# Side-chain requirements of an antibody site on a DUF2969 protein

A glutamate on an exposed strand is the most distinctive residue of the site examined here, on a DUF2969 domain-containing protein from Lactobacillaceae. The binder is an antibody Fv, and numbering runs sequentially along each chain. All structures and binding effects are computed rather than measured, and may be mistaken.

Target sequence: MSKKKQNIDVNLDEKKNSKGEVVQTLKIGSELIGEITTKESGMVADYRHKKTFPVKTVDEGIQMLISEYNLHH

Starting design: VH: QVQLQESGPELVKPGASVKISCKASGYTFTSSNISWVKQSNGKSLEWIGIIFIRFGLVNYNQKFKGKATLTVDQASSTAYMQLNSLTSEDSAVYYCVRGEGLTSSRYYWGQGTTLTVSS VL: DIVLTQSPSSIYASLGERVTLTCKASQDVIDRVNWFQQKPGKSPKTLIYRASNLFDGVPSRFSGGGSGQDYSLTISSLEFEDIGIYYCLQSKIGPHTFGGGTRLEIK

The predicted pose of the binder on its target:
Amino acid sequence: MSKKKQNIDVNLDEKKNSKGEVVQTLKIGSELIGEITTKESGMVADYRHKKTFPVKTVDEGIQMLISEYNLHH
Amino acid sequence: QVQLQESGPELVKPGASVKISCKASGYTFTSSNISWVKQSNGKSLEWIGIIFIRFGLVNYNQKFKGKATLTVDQASSTAYMQLNSLTSEDSAVYYCVRGEGLTSSRYYWGQGTTLTVSS
Amino acid sequence: DIVLTQSPSSIYASLGERVTLTCKASQDVIDRVNWFQQKPGKSPKTLIYRASNLFDGVPSRFSGGGSGQDYSLTISSLEFEDIGIYYCLQSKIGPHTFGGGTRLEIK
């Protein structure tokens, strides 16, 4: 079990991009960590525009983004 | 069936702290979130914050930072909210609210906990 | 914070009437709107999620609609058990915010 020491402000926003695709945006603190985009072909999590993961649900996408964040900090 | 059982009514003095519990059953506790909501004067609803159970991460309404602390005990499937430095303005009904996933808006409400802070 | 303005503040309607409640958001909430019913002395009960989806066990006379900033809850034929206060909630971004409520009474 990982122990976080502080109240980290985790904020989720939902929007549509220019193609009309639904996008969830994850911020931790003031920092944008990544986005989950729902496309006709499937759902993709994008960590900081550096790394993408195919995912089956928004919840899985958020889990992947949080895991990547923890690995790099 | 999904059930959220909150702790019973509280009568406390100003300056004290209280810890309200919310015991969950009928679903997988760790795959969900718990929000807390304040209802004043039987009418006004305010979102206090949310805890994402699996990660132990929280998001607070700025108005309630320092007033409320959200925690969970996964072993007992129980969420907690502690309210500090109580004043008469904290007298209200407090609800725990379960979301089905990390981002779901399918909400199940607890029965509410009445808090009375009397001077 | 996103402000939700509910109107009207009170409705007095007859049994069997069609009743429409509105919820206006201060910015586009892209269908992230819930509707709740609260009967006297009870906790809130979810009626509608994601603007138009009927929650399990809710009678089909309830429906939700709208988009962008403008949302509505409709009761197609008012029944006595529908007396209570109706709230909307946006869950697009934190802090999540509630409307001020619409009280529904029967004439």
């Amino acid at each position: 079990m990982s122990k976080k020491k502080q109240n980290i402000d985790v904020n989720l926003d939902e929007k549509k991009n220019s193609k009309g695709e639904v996008v969830q945006t994850l911020k931790i603190g003031s920092e944008l960590i990544g986005e989950i985009t729902t496309k006709e072909s499937g759902m993709v999590a994008d960590y900081r525009h550096k790394k993408t993961f195919p995912v089956k649900t928004v919840d899985e996408g958020i889990q992947m983004l949080i895991s990547e964040y923890n690995l790099h900090h | 069936q999904v059930q959220l059982q909150e702790s019973g009514p509280e009568l406390v003095k100003p300056g004290a702290s209280v810890k309200i519990s919310c015991k969950a059953s009928g679903y997988t506790f760790t795959s969900s979130n718990i929000s807390w909501v304040k209802q004043s004067n039987g009418k006004s609803l305010e979102w206090i914050g949310i805890i994402f159970i699996r990660f132990g991460l929280v998001n607070y309404n700025q108005k309630f930072k320092g007033k409320a602390t959200l925690t969970v005990d996964q072993a007992s499937s129980t969420a907690y909210m502690q309210l500090n430095s109580l004043t008469s303005e904290d007298s209200a009904v407090y609800y725990c609210v379960r979301g089905e996933g990390l981002t779901s808006s399918r909400y199940y409400w607890g029965q509410g906990t009445t808090l009375t802070v009397s001077s | 914070d996103i402000v939700l303005t509910q109107s009207p503040s009170s409705i007095y309607a007859s049994l069997g009437e069609r009743v429409t409640l509105t919820c206006k958001a201060s910015q586009d909430v892209i269908d992230r709107v819930n509707w709740f019913q609260q009967k006297p002395g009870k906790s809130p009960k979810t009626l509608i999620y994601r603007a138009s989806n009927l929650f399990d066990g809710v009678p089909s006379r309830f429906s939700g609609g709208g988009s962008g900033q403008d949302y509505s809850l409709t009761i197609s034929s008012l029944e006595f058990e529908d007396i209570g206060i109706y709230y909307c909630l946006q869950s697009k971004i934190g802090p999540h915010t509630f409307g001020g409520g619409t009280r529904l009474e029967i004439k």

In the starting model, this residue, target Glu14, forms salt bridges with light-chain Arg32 and Arg50. The heavy chain covers target Asn7, Val10 and Leu12, along with a helical face running from Val58 to Ile66. Each trial modifies the best design so far, called the reference, and is compared with it.

## Trial 1. Light-chain G94M

Light-chain Gly94, in CDR-L3, only grazes target Asn11 and Leu12. G94M is a predicted improvement on the reference and is carried forward.

Met94 packs against both residues, and its backbone hydrogen-bonds to target Asp13. Light-chain Ile30 gains contact with target Lys16, while light-chain Lys92 loses its salt bridge to Asp13 and a hydrogen bond to the Glu14 backbone. Filling the space beside the strand apparently outweighs these losses.

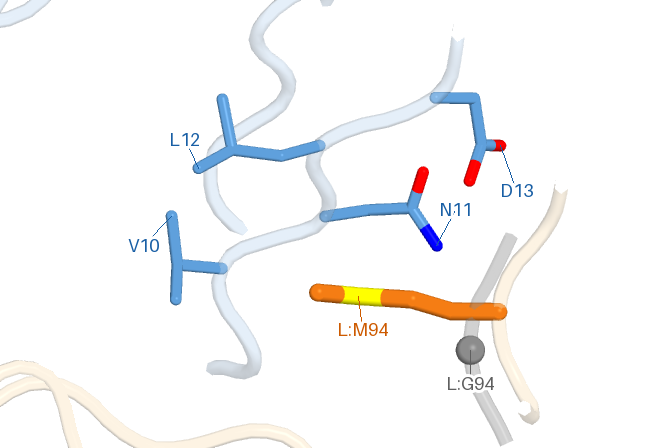
Light-chain G94M beside target Val10 to Asp13, with the old side chain gray, the new one orange and target residues blue. Throughout, dashed lines are the polar contacts of just the one model drawn; some don't hold up in repeat predictions, and the text doesn't count them.

## Trial 2. Heavy-chain V58L/L102R and light-chain I30H

Heavy-chain Val58 pairs its backbone with target Val10, and heavy-chain Leu102 packs on target Asp59 and Ile62, hydrogen-bonding to Asp59 through its backbone. Light-chain Ile30 lies against target Glu14, Lys15 and Lys16. Together the substitutions are predicted to weaken the interaction greatly.

No reliable pose emerges. Placing a charged arginine against Ile62 may be costly, but the effects cannot be separated.

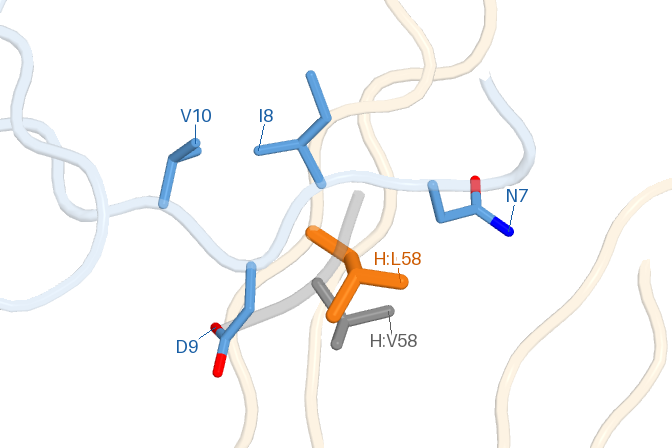
Heavy-chain V58L with target Asn7, Ile8, Asp9 and Val10.

## Trial 3. Heavy-chain L57T/T103A and light-chain I30L

Heavy-chain Leu57 rests on target Val10, while heavy-chain Thr103 packs on target Val58 and hydrogen-bonds to Asp59. Light-chain Ile30 covers target Glu14 to Lys16. The binder with all three substitutions is predicted to fall far short of the reference.

Its placement is uncertain. Both heavy-chain side chains shrink, plausibly giving up packing, although no single cause is established.

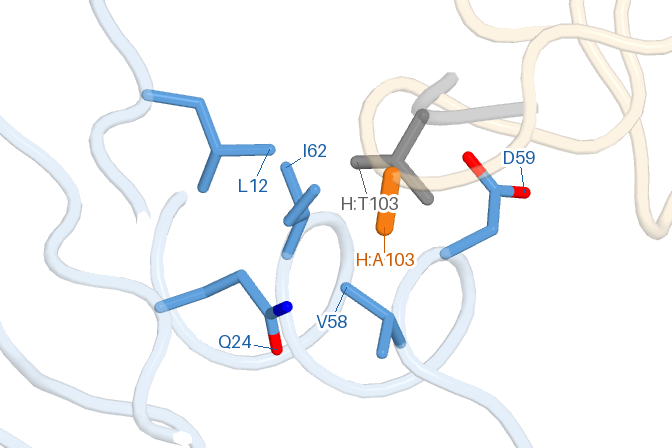
Heavy-chain T103A with target Leu12, Gln24, Val58, Asp59 and Ile62.

## Trial 4. Heavy-chain F52P/F55L/L102G

Heavy-chain Phe52 contacts target Val10 and Leu12, Phe55 contacts target Gln63 and Ile66, and Leu102 contacts target Asp59 and Ile62. The computed result is a large regression.

The variant has no dependable pose. Removing two aromatic rings and a leucine side chain probably strips too much nonpolar surface from the interface.

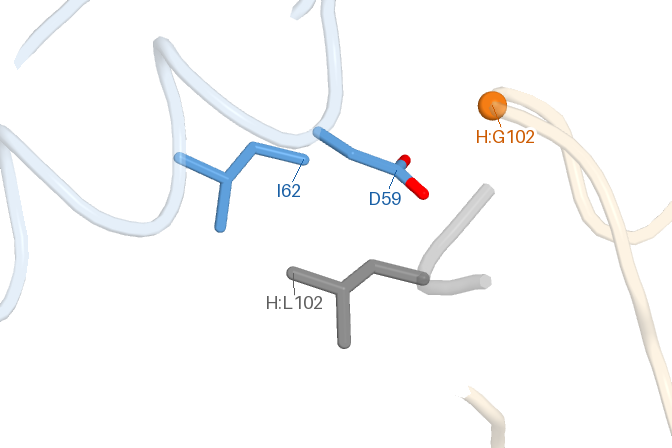
Heavy-chain L102G with target Asp59 and Ile62, the variant laid onto the earlier design's pose.

## Trial 5. Heavy-chain F52Y/N59S/E100T

Heavy-chain Phe52 packs on target Val10 and Leu12. Heavy-chain Asn59 packs on Val10 and hydrogen-bonds to its backbone, whereas heavy-chain Glu100 has no persistent target contact. This combination is predicted to strengthen the interaction and becomes the reference.

Tyr52 retains Leu12 and Ser59 retains the hydrogen bond, though neither packs on Val10; Thr100 makes no steady contact. Heavy-chain Gly56 now pairs with the target Ile8 backbone, heavy-chain Val58 reaches target Asp9, and heavy-chain Phe55 exchanges target Ile66 for Asp59. Closer backbone pairing may help, as may removing a negative charge near an acidic site, but no substitution can be credited alone.

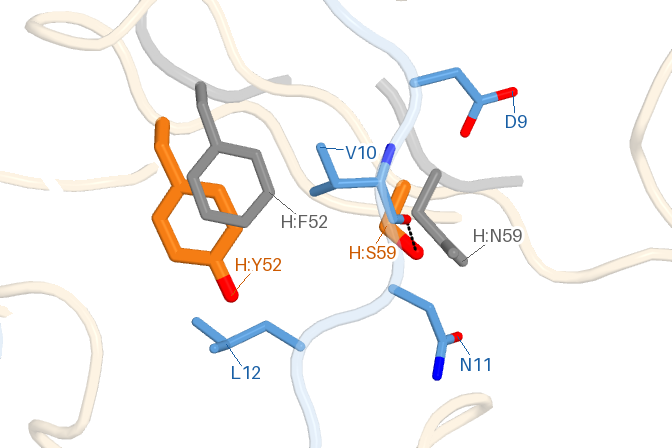
Heavy-chain N59S and F52Y with target Asp9, Val10, Asn11 and Leu12.

## Trial 6. Heavy-chain Y52N

Heavy-chain Tyr52 packs against target Leu12. The binder with Y52N is expected to underperform the reference by a wide margin.

It cannot be placed with confidence. Since phenylalanine and tyrosine both support a pose, the likely requirement is a broad ring over the leucine, which a small polar amide cannot supply.

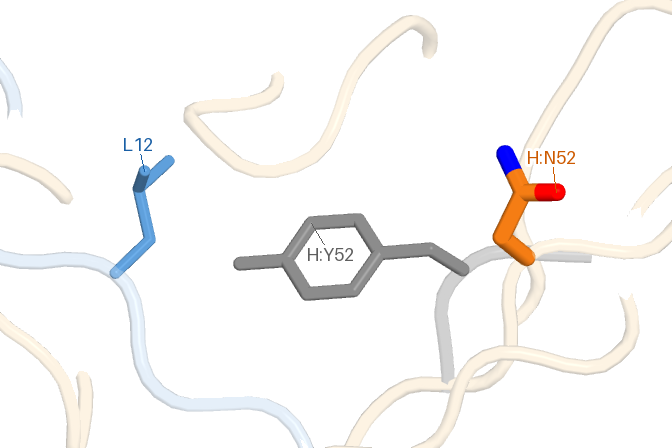
Heavy-chain Y52N with target Leu12.

## Trial 7. Heavy-chain G56P

Heavy-chain Gly56 shares a backbone hydrogen bond with target Ile8. G56P is a predicted regression from the reference.

Pro56 merely brushes target Gln6, Asn7 and Ile8, without that bond, and heavy-chain Phe55 loses target Asp59. Proline lacks an amide hydrogen and restricts backbone geometry, either of which could disturb the pairing.

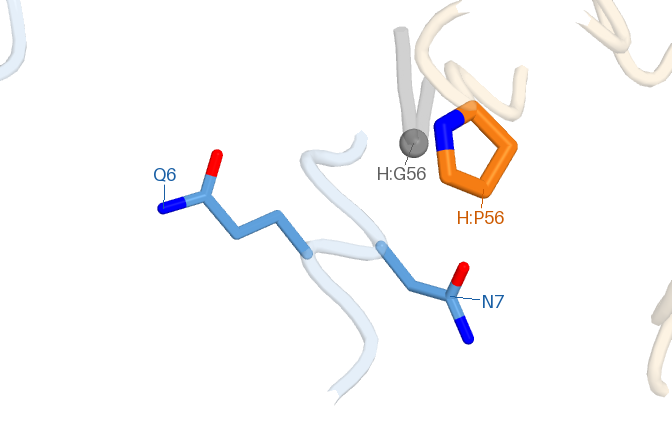
Heavy-chain G56P with target Gln6 and Asn7.

## Trial 8. Light-chain I30M

Light-chain Ile30 lies across target Glu14, Lys15 and Lys16. I30M leaves the predicted interaction essentially unchanged and is not retained.

Met30 keeps these contacts and extends to target Val22, while heavy-chain Thr103 loses target Gln24. Either nonpolar side chain seems able to cover the aliphatic stems of the charged residues.

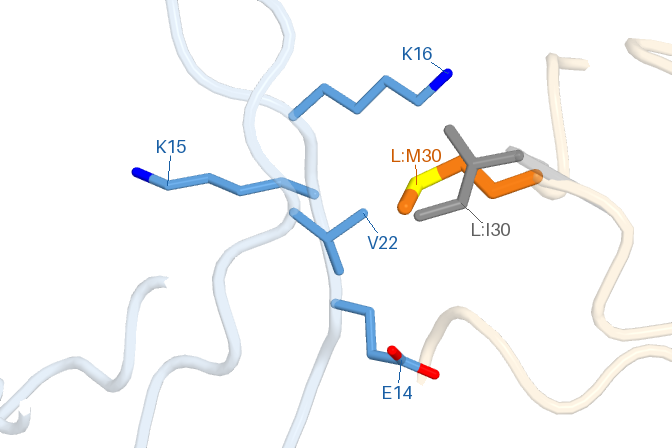
Light-chain I30M with target Glu14, Lys15, Lys16 and Val22.

## Trial 9. Heavy-chain F55I/G101R and light-chain R32Q

Heavy-chain Phe55 packs on target Asp59 and Gln63, and heavy-chain Gly101 scarcely reaches Asp59. Light-chain Arg32 packs on target Glu14 and forms a salt bridge with it. The triple variant is predicted to bind far less well than the reference.

No credible pose is obtained. Glutamine cannot replace the charge pairing, but the lost ring or the added bulk at heavy-chain position 101 could also be responsible.

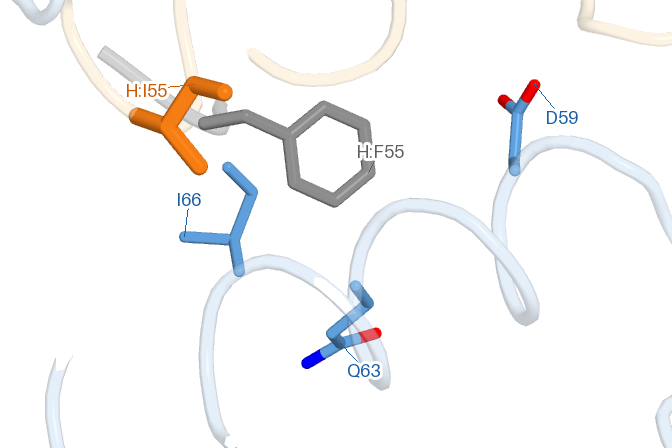
Heavy-chain F55I with target Asp59, Gln63 and Ile66, the variant laid onto the earlier design's pose.

## Trial 10. Heavy-chain G56R and light-chain R32S/S91K

Heavy-chain Gly56 pairs with the target Ile8 backbone. Light-chain Arg32 forms its salt bridge with target Glu14, which light-chain Ser91 only skims. The computed outcome is a severe regression.

The binder shifts. Arg56 packs on target Asn7, while Ser32 and Lys91 leave Glu14 and lie loosely near target Thr57. Heavy-chain Phe55 trades target Asp59 for Ile66, and contacts with target Asp9 and Gln24 lapse. Losing the salt bridge may release the light chain, though this trial does not isolate that effect.

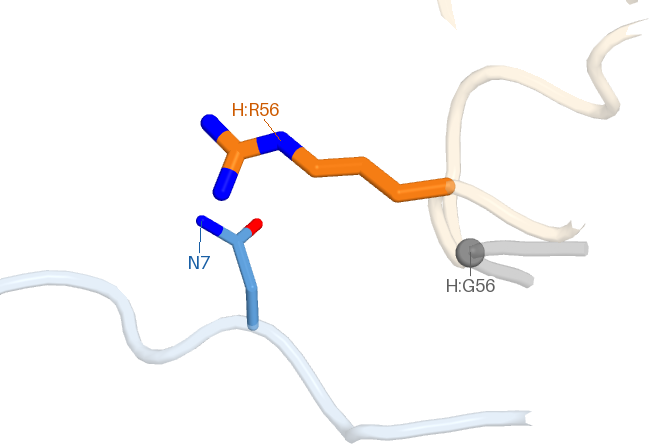
Heavy-chain G56R with target Asn7, the old binder laid onto the new pose.

## Trial 11. Light-chain K92M

Light-chain Lys92 packs on target Glu14 and shares a backbone hydrogen bond with it. K92M is predicted to strengthen the interaction and is carried forward.

Met92 preserves both contacts, and heavy-chain Thr103 now also packs on Glu14. Having lost its salt bridge in trial 1, the lysine probably contributes mainly its stem; methionine offers similar packing without an unpaired charge.

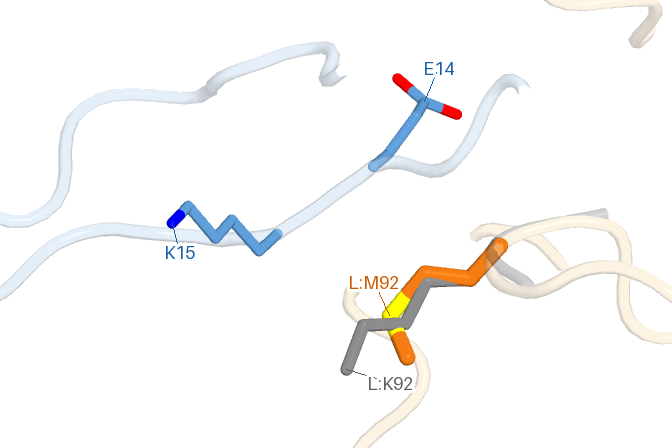
Light-chain K92M with target Glu14 and Lys15.

## Trial 12. Heavy-chain V58T/L102F and light-chain R32Y

Heavy-chain Val58 packs on target Asn7 and Asp9 and pairs with the Ile8 and Val10 backbone. Heavy-chain Leu102 sits against target Val58, Asp59 and Ile62, and light-chain Arg32 pairs with target Glu14. The binder with these substitutions is predicted to lag far behind the reference.

The pose moves. Thr58 keeps only the backbone bonds, Phe102 slides toward target Ile66, and Tyr32 leaves Glu14 for target Val58. Despite new contacts elsewhere, heavy-chain Tyr52 loses target Leu12 and heavy-chain Phe55 loses target Asp59 and Gln63. Added bulk and the missing salt bridge are both plausible causes.

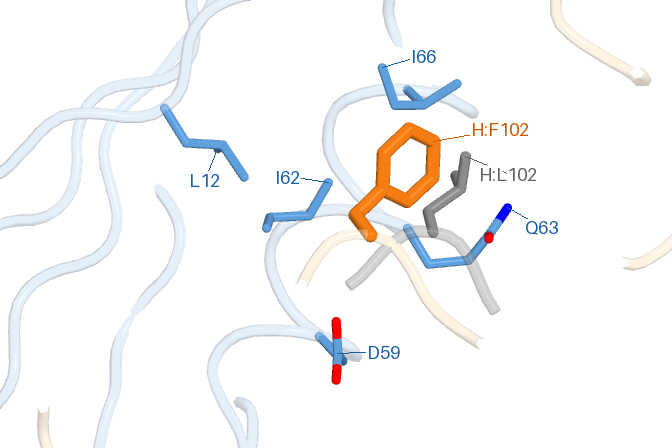
Heavy-chain L102F with target Leu12, Asp59, Ile62, Gln63 and Ile66, the old binder laid onto the new pose.

## Trial 13. Heavy-chain I51L

Heavy-chain Ile51 makes only glancing contact with target Asn7. I51L brings no appreciable predicted change, and the reference stands.

Leu51 is equally peripheral, so exchanging these isomers probably alters little that the target encounters.

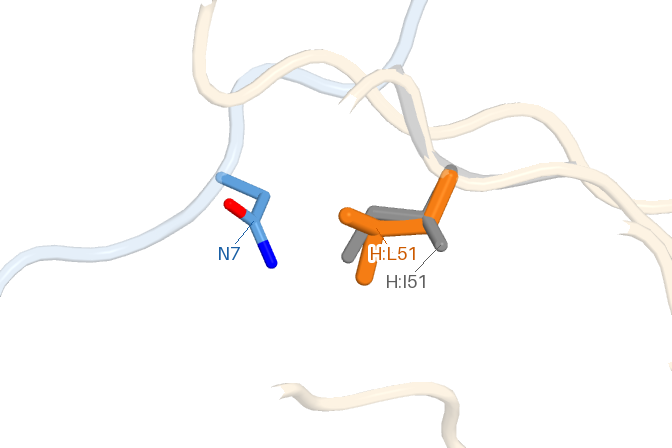
Heavy-chain I51L with target Asn7.

## Trial 14. Heavy-chain G101S

Heavy-chain Gly101 lies just within reach of target Asp59. G101S leaves the modelled interaction about as strong as before and is not adopted.

Ser101 is similarly remote, while heavy-chain Thr103 moves from target Glu14 to target Val58. A small side chain appears to fit without contributing.

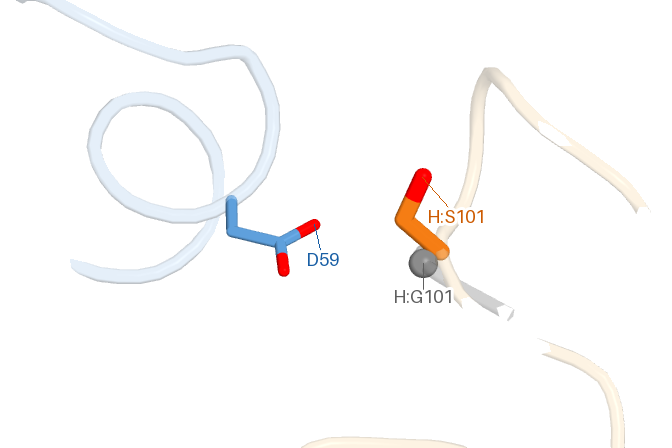
Heavy-chain G101S with target Asp59.

## Trial 15. Heavy-chain S59T

Heavy-chain Ser59 hydrogen-bonds to the backbone of target Val10. The binder with S59T is predicted to underperform the reference.

Thr59 makes the same bond, so the contacts do not explain the loss. Branching close to the backbone, absent in serine and asparagine, may be awkward here.

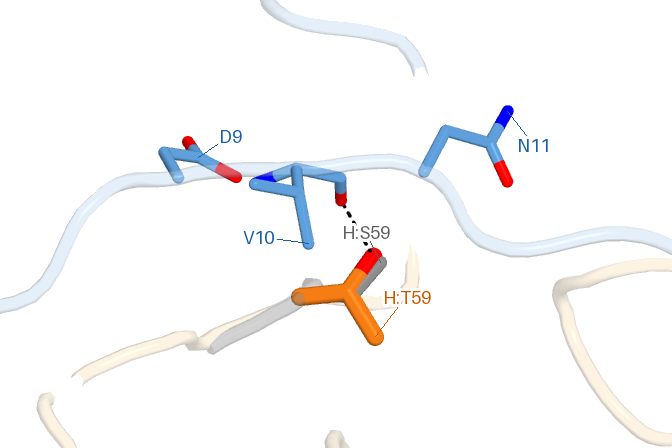
Heavy-chain S59T with target Asp9, Val10 and Asn11.

## Trial 16. Light-chain I30E

Light-chain Ile30 packs on target Lys15 and Lys16. I30E is a large predicted regression.

No trustworthy pose remains, although the lysines might seem to invite an acid. Given the tolerance of methionine, this position probably needs nonpolar packing, and a carboxylate may also be repelled by target Glu14.

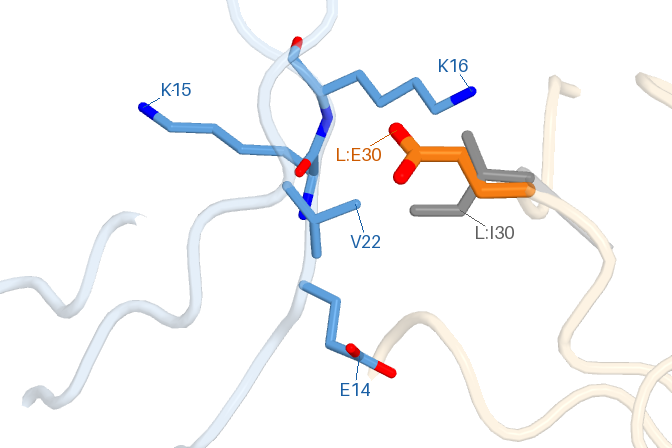
Light-chain I30E with target Glu14, Lys15, Lys16 and Val22, the variant laid onto the earlier design's pose.

## Trial 17. Heavy-chain T103N

Heavy-chain Thr103 packs on target Glu14 and Gln24. T103N is predicted to leave the interaction much as it is and is not kept.

Asn103 packs on Glu14 and hydrogen-bonds to it, and heavy-chain Phe55 gains target Ile62. However, heavy-chain Leu102 loses its hold on target Asp59, and light-chain Ile30 loses target Lys15. Gains and losses seem to cancel.

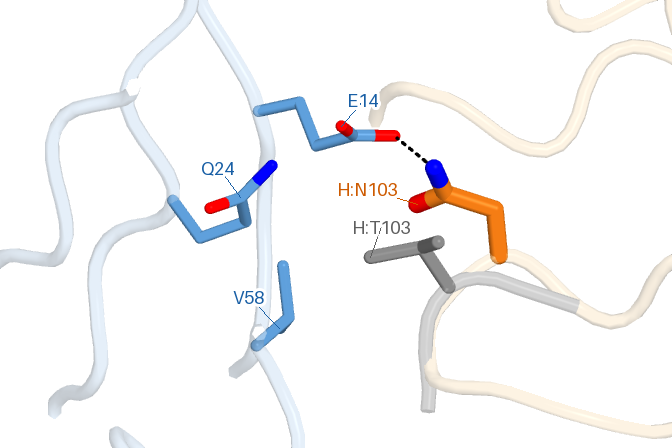
Heavy-chain T103N with target Glu14, Gln24 and Val58.

## Trial 18. Heavy-chain G56R

Heavy-chain Gly56 contacts target Ile8 through a backbone hydrogen bond. The binder with G56R alone is expected to match the reference, which stays in place.

Arg56 keeps the bond and packs on target Lys5, while contact with target Val58 passes from heavy-chain Leu102 to Thr103. The position therefore seems to need an available backbone more than a glycine. By inference, the loss in trial 10 stems from the light-chain substitutions or from the combination.

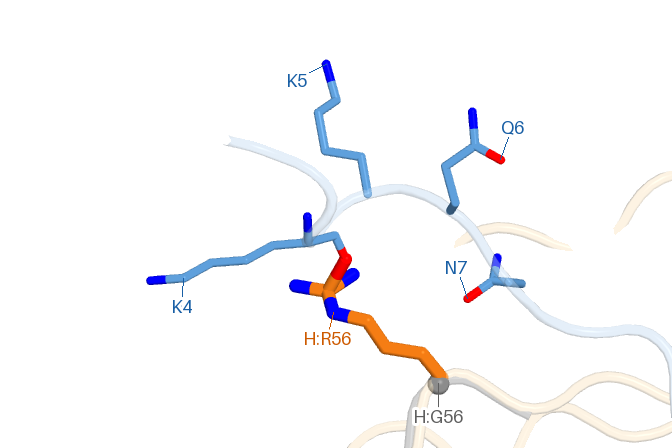
Heavy-chain G56R with target Lys4, Lys5, Gln6 and Asn7.

## The resulting design and the requirements of the site

The best design is that of trial 11, carrying heavy-chain F52Y/N59S/E100T and light-chain G94M/K92M. Its interface is confidently modelled, and it is predicted to bind far better than the starting design.

Final design: VH: QVQLQESGPELVKPGASVKISCKASGYTFTSSNISWVKQSNGKSLEWIGIIYIRFGLVSYNQKFKGKATLTVDQASSTAYMQLNSLTSEDSAVYYCVRGTGLTSSRYYWGQGTTLTVSS VL: DIVLTQSPSSIYASLGERVTLTCKASQDVIDRVNWFQQKPGKSPKTLIYRASNLFDGVPSRFSGGGSGQDYSLTISSLEFEDIGIYYCLQSMIMPHTFGGGTRLEIK

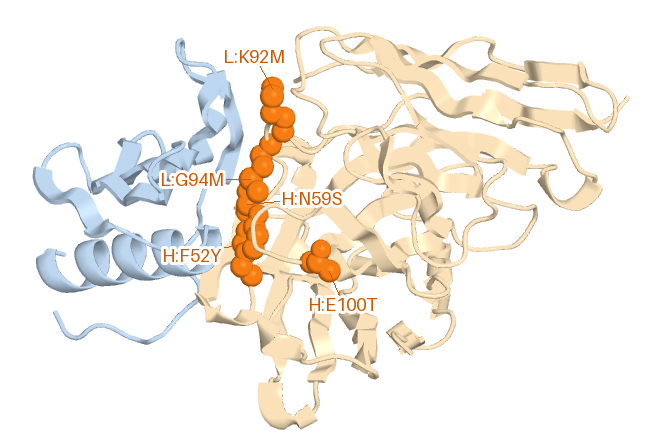
The whole final complex, with the target pale blue, the binder pale orange and side chains that differ from the start as orange spheres.

Along target Ile8 to Leu12, the predictions favor backbone pairing through heavy-chain positions 56 and 58, serine over threonine at heavy-chain 59, and an aromatic ring at heavy-chain 52. From target Asn11 to Lys16, they favor nonpolar cover despite the many charges: methionine at light-chain 92 and 94, and isoleucine or methionine at light-chain 30.

The favored design also pairs light-chain Arg32 with target Glu14 and heavy-chain Arg54 with target Asp59, while heavy-chain Phe55, Leu57 and Leu102 cover the helix. The case for keeping these is less direct, since Arg54 is never varied and the others change only in combinations, all of which fare poorly.

The predictions argue most clearly against a small polar residue at heavy-chain 52, proline at heavy-chain 56 and glutamate at light-chain 30. Conservative substitutions at heavy-chain 51, 101 and 103 offer no predicted advantage.